The target is oncoprotein-induced transcript 3 protein-like, from Mytilus.

Target sequence: IQDPCNVYRSVNDAEKRSTGFYVDWTVDDPISDEILEEDWYRFFSDNGDDMPTSPPGIMNCGTINPLWLNGTLPTFVDGNMTAIACMQTNNSVCEQSYNIVIRNCDGYYVYHLPPSTSNSSYCFGSGPVKCPHEMSSETETLSRLQFCQND

Starting binder: MRRIRRRNFSTISELKEFLREVLDEMEEELEELKRSGSSSESSREYEELLELIREFQFFAAQLFAQADEFIEEYGEEDAVDAMLDMLEEFFRRR

The two are predicted to dock like this:
Amino acid sequence: IQDPCNVYRSVNDAEKRSTGFYVDWTVDDPISDEILEEDWYRFFSDNGDDMPTSPPGIMNCGTINPLWLNGTLPTFVDGNMTAIACMQTNNSVCEQSYNIVIRNCDGYYVYHLPPSTSNSSYCFGSGPVKCPHEMSSETETLSRLQFCQND
Amino acid sequence: MRRIRRRNFSTISELKEFLREVLDEMEEELEELKRSGSSSESSREYEELLELIREFQFFAAQLFAQADEFIEEYGEEDAVDAMLDMLEEFFRRR
Repeated sequence: IQDPCNVYRSVNDAEKRSTGFYVDWTVDDPISDEILEEDWYRFFSDNGDDMPTSPPGIMNCGTINPLWLNGTLPTFVDGNMTAIACMQTNNSVCEQSYNIVIRNCDGYYVYHLPPSTSNSSYCFGSGPVKCPHEMSSETETLSRLQFCQND
Repeated sequence: MRRIRRRNFSTISELKEFLREVLDEMEEELEELKRSGSSSESSREYEELLELIREFQFFAAQLFAQADEFIEEYGEEDAVDAMLDMLEEFFRRR
């Protein structure tokens, strides 16, 4: 019997999946978890690995239609907690829902995730992208529209 | 504000560069409204343009995310033509 806290697929460099990463279609392809194999995953990111628990807004999380947690994250003693992920679209904060499982591994989370819909992706972390340190004034409003290319 | 002209594009890269220019122009206009804005009229114009820019970014991201499918179905030149038709429709509705 495999403990998902010790046996998972690793997603490294997941910083673009954070709520603060607005898609820049001029330079990046939006993330899509349509081809994701259903399994246990651990996301490694300087922006954190917690799913947001409120709608992040379309075009955030490096994707067009972000998936967010409609509920709360589990505590360590909750074990494997079933949960609902919602896909936010331009029409609804929850156009489609997905059954997921979340495990708190006392310092990190692991997630059992099915594939999502085309042009949608699971969100992890809440930190802003790296550029706010260099664009901290009135430019910050415009850089949210442009994704900070000039660090 | 919106200037839509059918141009002689043959590649996705050329179309993307064109839309980048369109976005740059709208963002420059937004910046000018921000500099001049202290009235309720200027604030309304700013918010309307900001919303248009957000709608355009969403449209463009979806457009280019579909590009590979268009190319598979029609070939690149015809895909670009189809995508230009969609772009013209986006601005016509606004």

All structures and binding changes described here are computed predictions, not laboratory measurements.

## Mutant 1

Binder E27 has no steady target contact, while F64 rests against target W25. What do E27Q and F64L do together?

Computed binding goes down, so the starting binder remains the best design so far. The pose shifts, Q27 grazes target S143, and binder K16 gains a hydrogen bond to the target W25 backbone. L64 still meets W25, but leucine may cover its ring less well than phenylalanine.

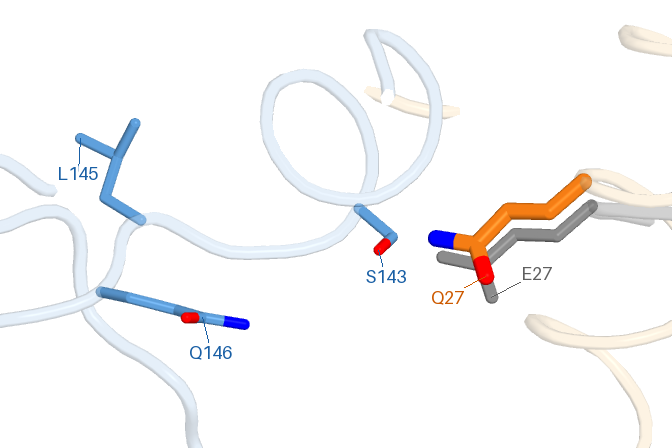
E27Q near target S143, L145 and Q146, with the old side chain gray, the new one orange and target residues blue. In every panel, a dashed line is a polar contact in that particular model; some don't hold up in repeat predictions, and the text doesn't count them.

## Mutant 2

Binder K16 touches target W25 and T26, and binder A61 touches target W25, M59 and I64. How do K16G and A61G fare?

They are predicted to be strongly deleterious and are dropped. No reliable pose emerges. Glycine removes side-chain packing and may loosen both helices.

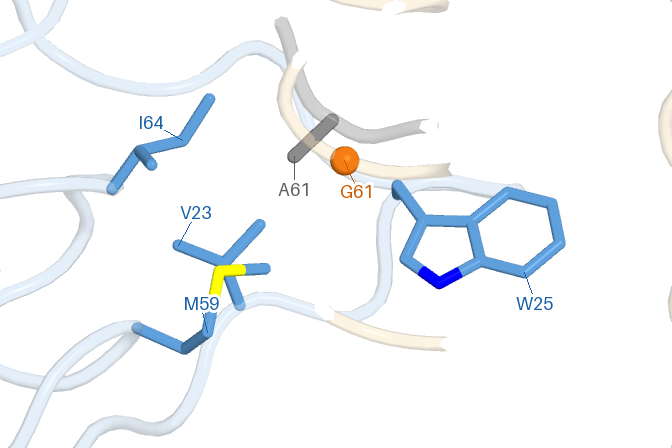
A61G among target V23, W25, M59 and I64.

## Mutant 3

Binder R20 lies against target T26 and hydrogen-bonds to its backbone, while binder F64 meets target W25. What follows from R20L and F64I?

The mutant is predicted to bind far more weakly and is discarded. Its placement is uncertain, but leucine's inability to form a side-chain hydrogen bond may contribute.

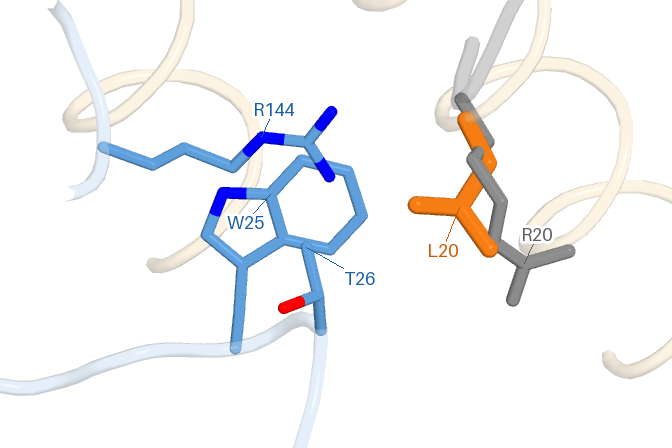
R20L with target W25, T26 and R144.

## Mutant 4

Binder E27 lacks a steady partner, and A60 sits against target W25. What is the effect of E27G with A60E?

Computed binding falls sharply, and neither mutation is kept. There is no dependable pose, though a charged glutamate plausibly fits poorly against the tryptophan ring, and glycine may weaken helix 2.

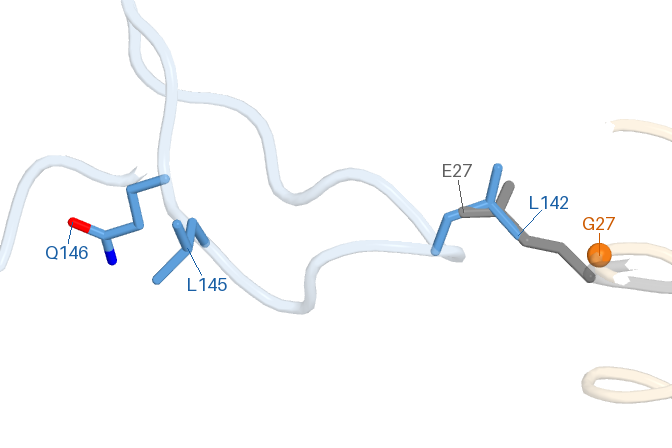
E27G near target L142, L145 and Q146.

## Mutant 5

What happens when R20E replaces the binder's hydrogen-bond donor to target T26, and A60L enlarges a side chain touching target W25?

The pair is computed to be highly unfavorable and is dropped. E20 touches target W25 and T26 without that hydrogen bond. L60 still meets W25, but binder Q57 loses its hydrogen bond to that tryptophan and binder A61 its packing there, suggesting that leucine crowds the site.

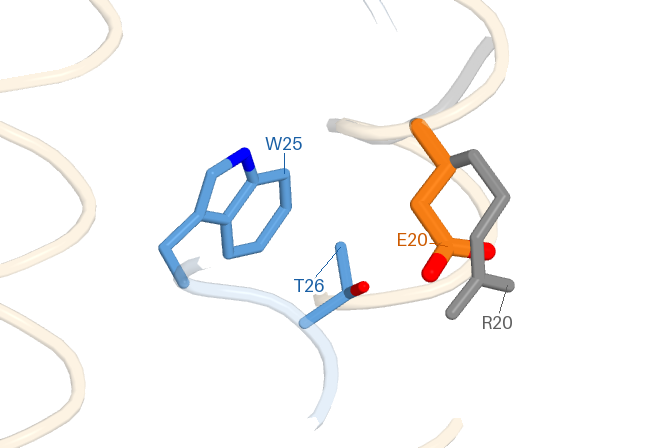
R20E beside target W25 and T26, with the old binder laid onto the new pose.

## Mutant 6

Binder E27 makes no lasting contact, whereas A61 nestles among target W25, M59 and I64. How do E27Y and A61V affect the complex?

They are predicted to destabilize it and are not kept. Y27 reaches target F147 and V61 adds target P30, but the pose shifts, parting binder K16 from target T26 and binder Q62 from target I64. The added bulk may cost more than it gains.

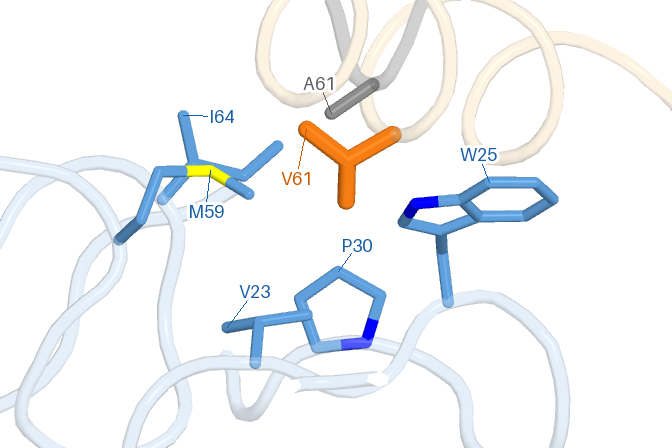
A61V among target V23, W25, P30, M59 and I64.

## Mutant 7

Binder R20 hydrogen-bonds to target T26, and binder A61 contacts target W25, M59 and I64. What comes of R20Q with A61I?

Computed binding drops steeply, so both are discarded. No trustworthy pose is found. Position 61 may suit alanine's size, although every substitution there comes with a second mutation.

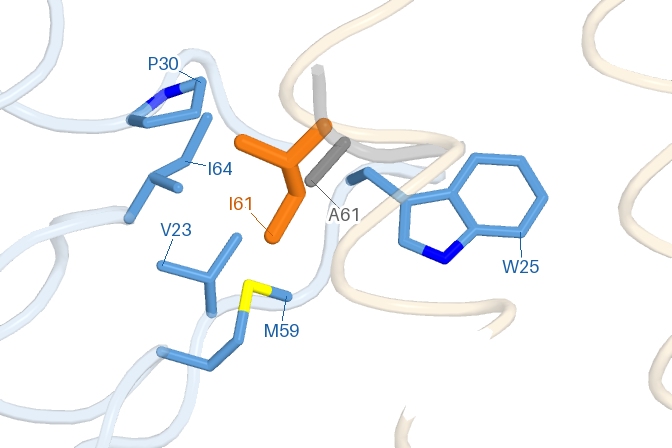
A61I near target W25, P30, M59 and I64, with the mutant laid onto the earlier design's pose.

## Mutant 8

Binder Q57 hydrogen-bonds to target W25, and binder F58 covers target I58, M59, I64 and N90. What do Q57W and F58T do?

Much weaker binding is predicted, and the starting binder stays. The pose is unresolved. Tryptophan may be too bulky at 57, or threonine too small and polar for the largely hydrophobic patch.

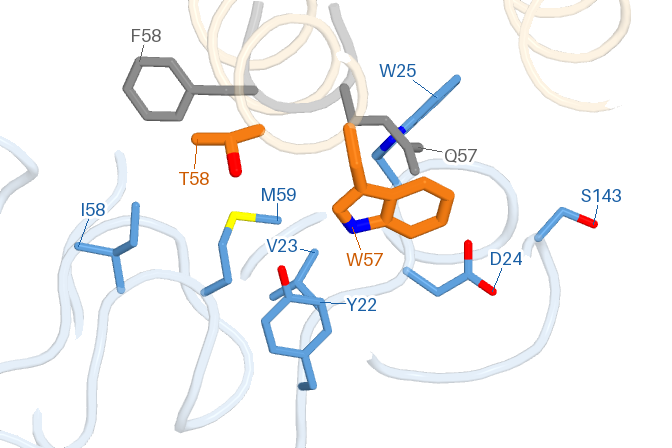
Q57W and F58T with target Y22, W25, I58 and M59.

## Mutant 9

Binder F58 covers that same patch, while A65 only brushes target I64 and N119. How does F58L with A65V compare?

Computed binding goes up, making this the best design so far. In a shifted pose, L58 retains target I58, M59 and N90, and V65 meets target P30, though binder positions 58 and 62 lose target I64. Hydrophobic packing may be better distributed along helix 3, but neither mutation can be credited alone.

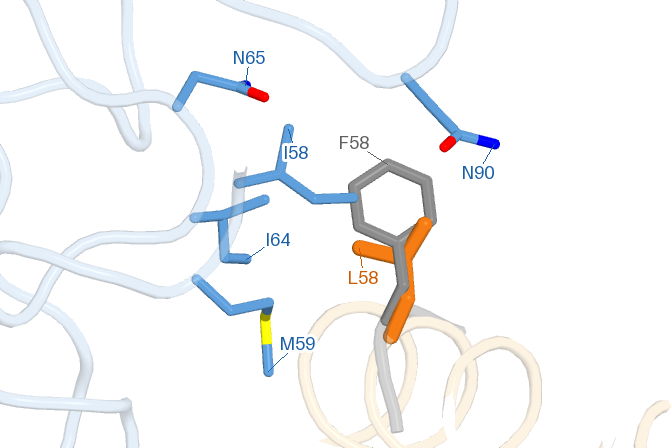
F58L beside target I58, M59, I64 and N90.

## Mutant 10

With F58L and A65V carried forward, binder K16 touches target W25 and T26, and binder E27 now touches target L142. What about K16L and E27V?

They are predicted to destabilize the complex greatly and are dropped. The binder cannot be placed with confidence. Lysine's reach may matter, and valine is a poor helix former.

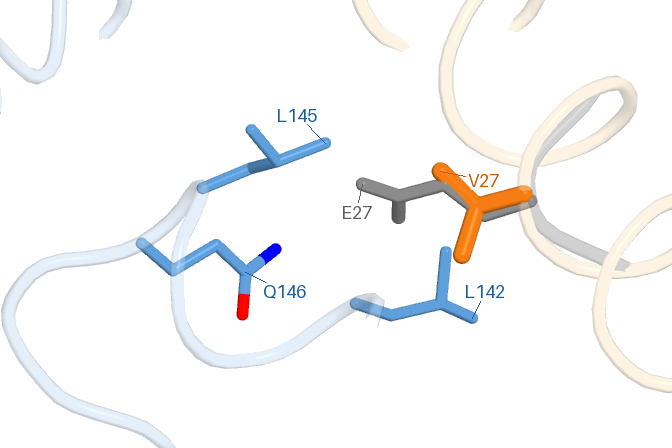
E27V near target L142, L145 and Q146, with the mutant laid onto the earlier design's pose.

## Mutant 11

Binder L19 rests on target W25, which binder L23 scarcely reaches. What results from L19M and L23Q?

This mutant is predicted to bind more tightly and becomes the best design so far. M19 keeps the packing, and Q23 hydrogen-bonds to W25. Binder Q57 trades its hydrogen bond to W25 for packing, binder A61 loses W25, and binder Q62 regains target I64. Glutamine may give the tryptophan a better-placed polar partner, though methionine could also contribute.

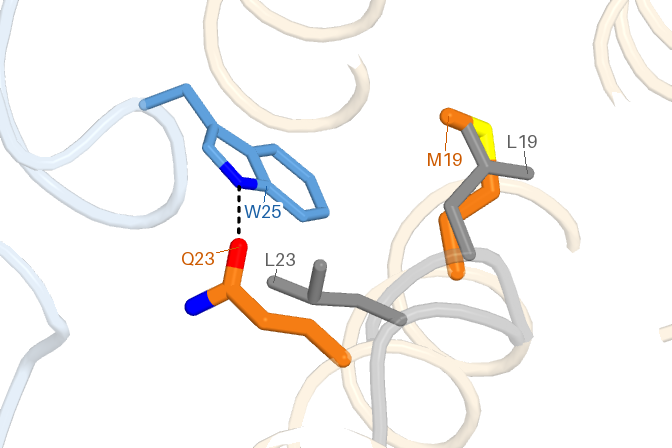
L23Q and L19M beside target W25.

## Mutant 12

Binder K34 has no steady contact, and Q62 leans on target I64. Do K34R and Q62M change anything?

They are predicted to be neutral and are not adopted. R34 only skims target E138 and T139. M62 keeps the I64 contact, suggesting that either side chain can supply it.

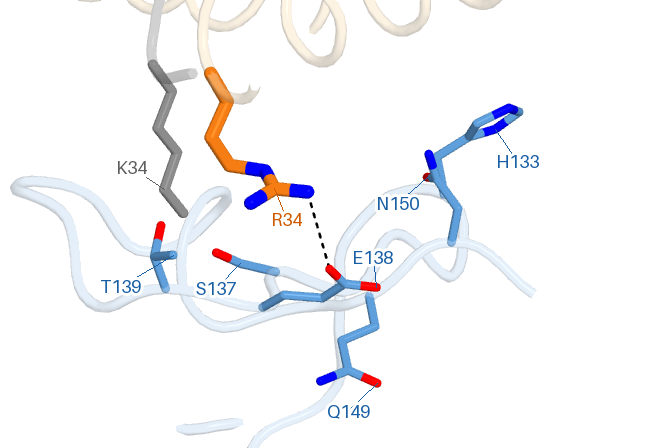
K34R near target S137, E138 and T139.

## Mutant 13

Binder E31 lacks a stable contact, and L50 grazes target Q146 and Q149. How do E31L and L50E fare?

Computed binding is about the same, so neither is kept. The pose shifts, with L31 against target L145 and E50 against target F147. These contacts apparently bring little net benefit.

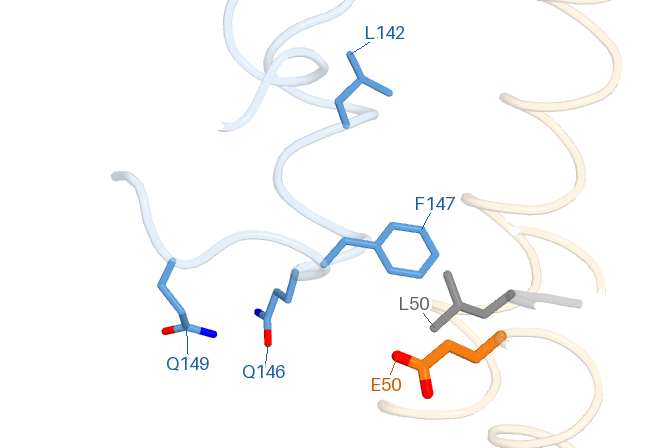
L50E with target L142, Q146, F147 and Q149.

## Mutant 14

Neither D24 nor R35 in binder helix 2 steadily touches the target. What do D24E and R35E do?

The predicted effect is neutral, and the best design so far stands. Neither glutamate finds a steady partner, which probably explains why even a charge reversal is tolerated.

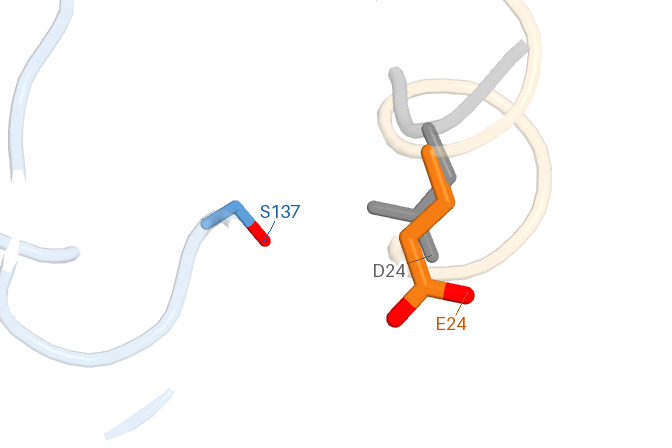
D24E near target S137.

## Mutant 15

Binder R7, in helix 1, makes no lasting target contact, and nor does D24. What follows from R7Q with D24E?

Computed binding hardly moves, and both are left behind. The new side chains also lack steady contacts, so they presumably lie outside the interface.

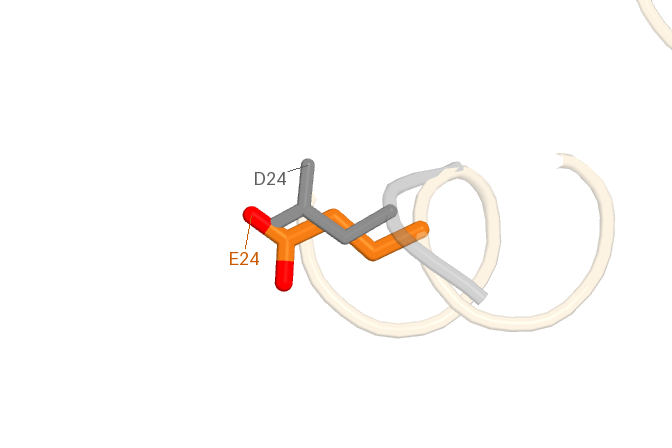
D24E, with no target residue close enough to draw.

## Mutant 16

Binder E31 and S42 have no consistent target partners. What is the effect of E31L and S42T?

This pair is predicted to be neutral and is not retained. L31 meets target L142, T42 stays unengaged, and binder Y46 gains a hydrogen bond to target Q146. The added contacts do not explain the unchanged outcome.

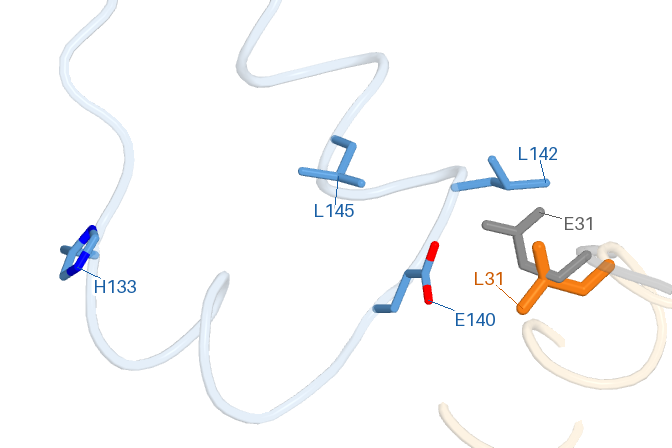
E31L near target H133, E140, L142 and L145.

## Mutant 17

Binder E27 now lightly touches target T141 and L142, while binder F56 lies against target W25. What comes of E27R and F56V?

They are computed to be very unfavorable and are discarded. R27 only brushes target L142, and V56 has no steady contact. Binder K16 loses its packing against target W25 and T26, as does binder Q57 against W25. The F56 ring may brace this whole cluster, though E27R could share responsibility.

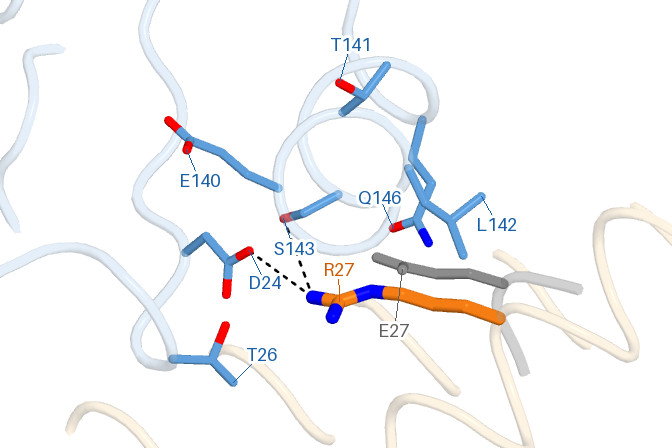
E27R near target T26, T141, L142 and S143.

## The final design

The overall best is mutant 11, which carries L19M, L23Q, F58L and A65V. Its interface is confidently modelled, and it is predicted to bind far more tightly than the starting binder.

Final binder: MRRIRRRNFSTISELKEFMREVQDEMEEELEELKRSGSSSESSREYEELLELIREFQLFAAQLFVQADEFIEEYGEEDAVDAMLDMLEEFFRRR

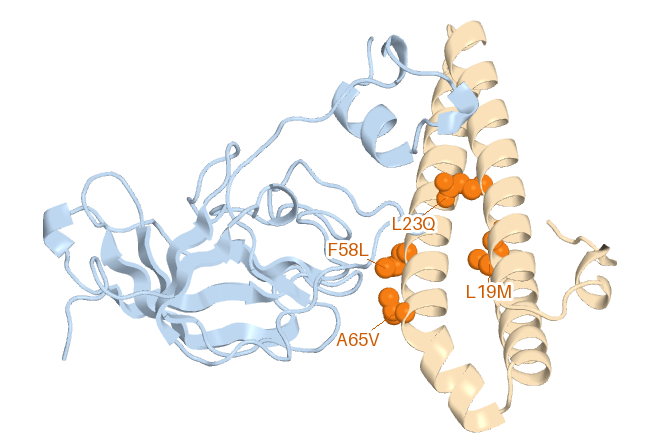
The whole final complex, with the target pale blue, the binder pale orange and side chains that differ from the start as orange spheres.

## What the target wants

The predictions favor surrounding target W25 from two helices, with hydrophobic binder M19, aromatic F56 and F64, small A60, and a hydrogen bond from Q23. Binder Q57 also rests on that ring while hydrogen-bonding to target Y22. The binder's long, basic K16 and R20 lie against target T26, with K16 bonding to its backbone.

At the patch formed by target P30, I58, M59, I64 and N90, they favor the binder's modest hydrophobic L58, A61 and V65, with glutamine or methionine at 62.

They argue against glycine in the contacting helices, enlarging binder A60 or A61, shrinking F56 or F64, and replacing K16 or R20. Every mutant altering binder E27 also loses computed binding, but each changes a neighbor of target W25 too. Extra contacts with target residues 142–147 bring no evident gain. Because all mutations come in pairs, these single-position preferences remain inferences.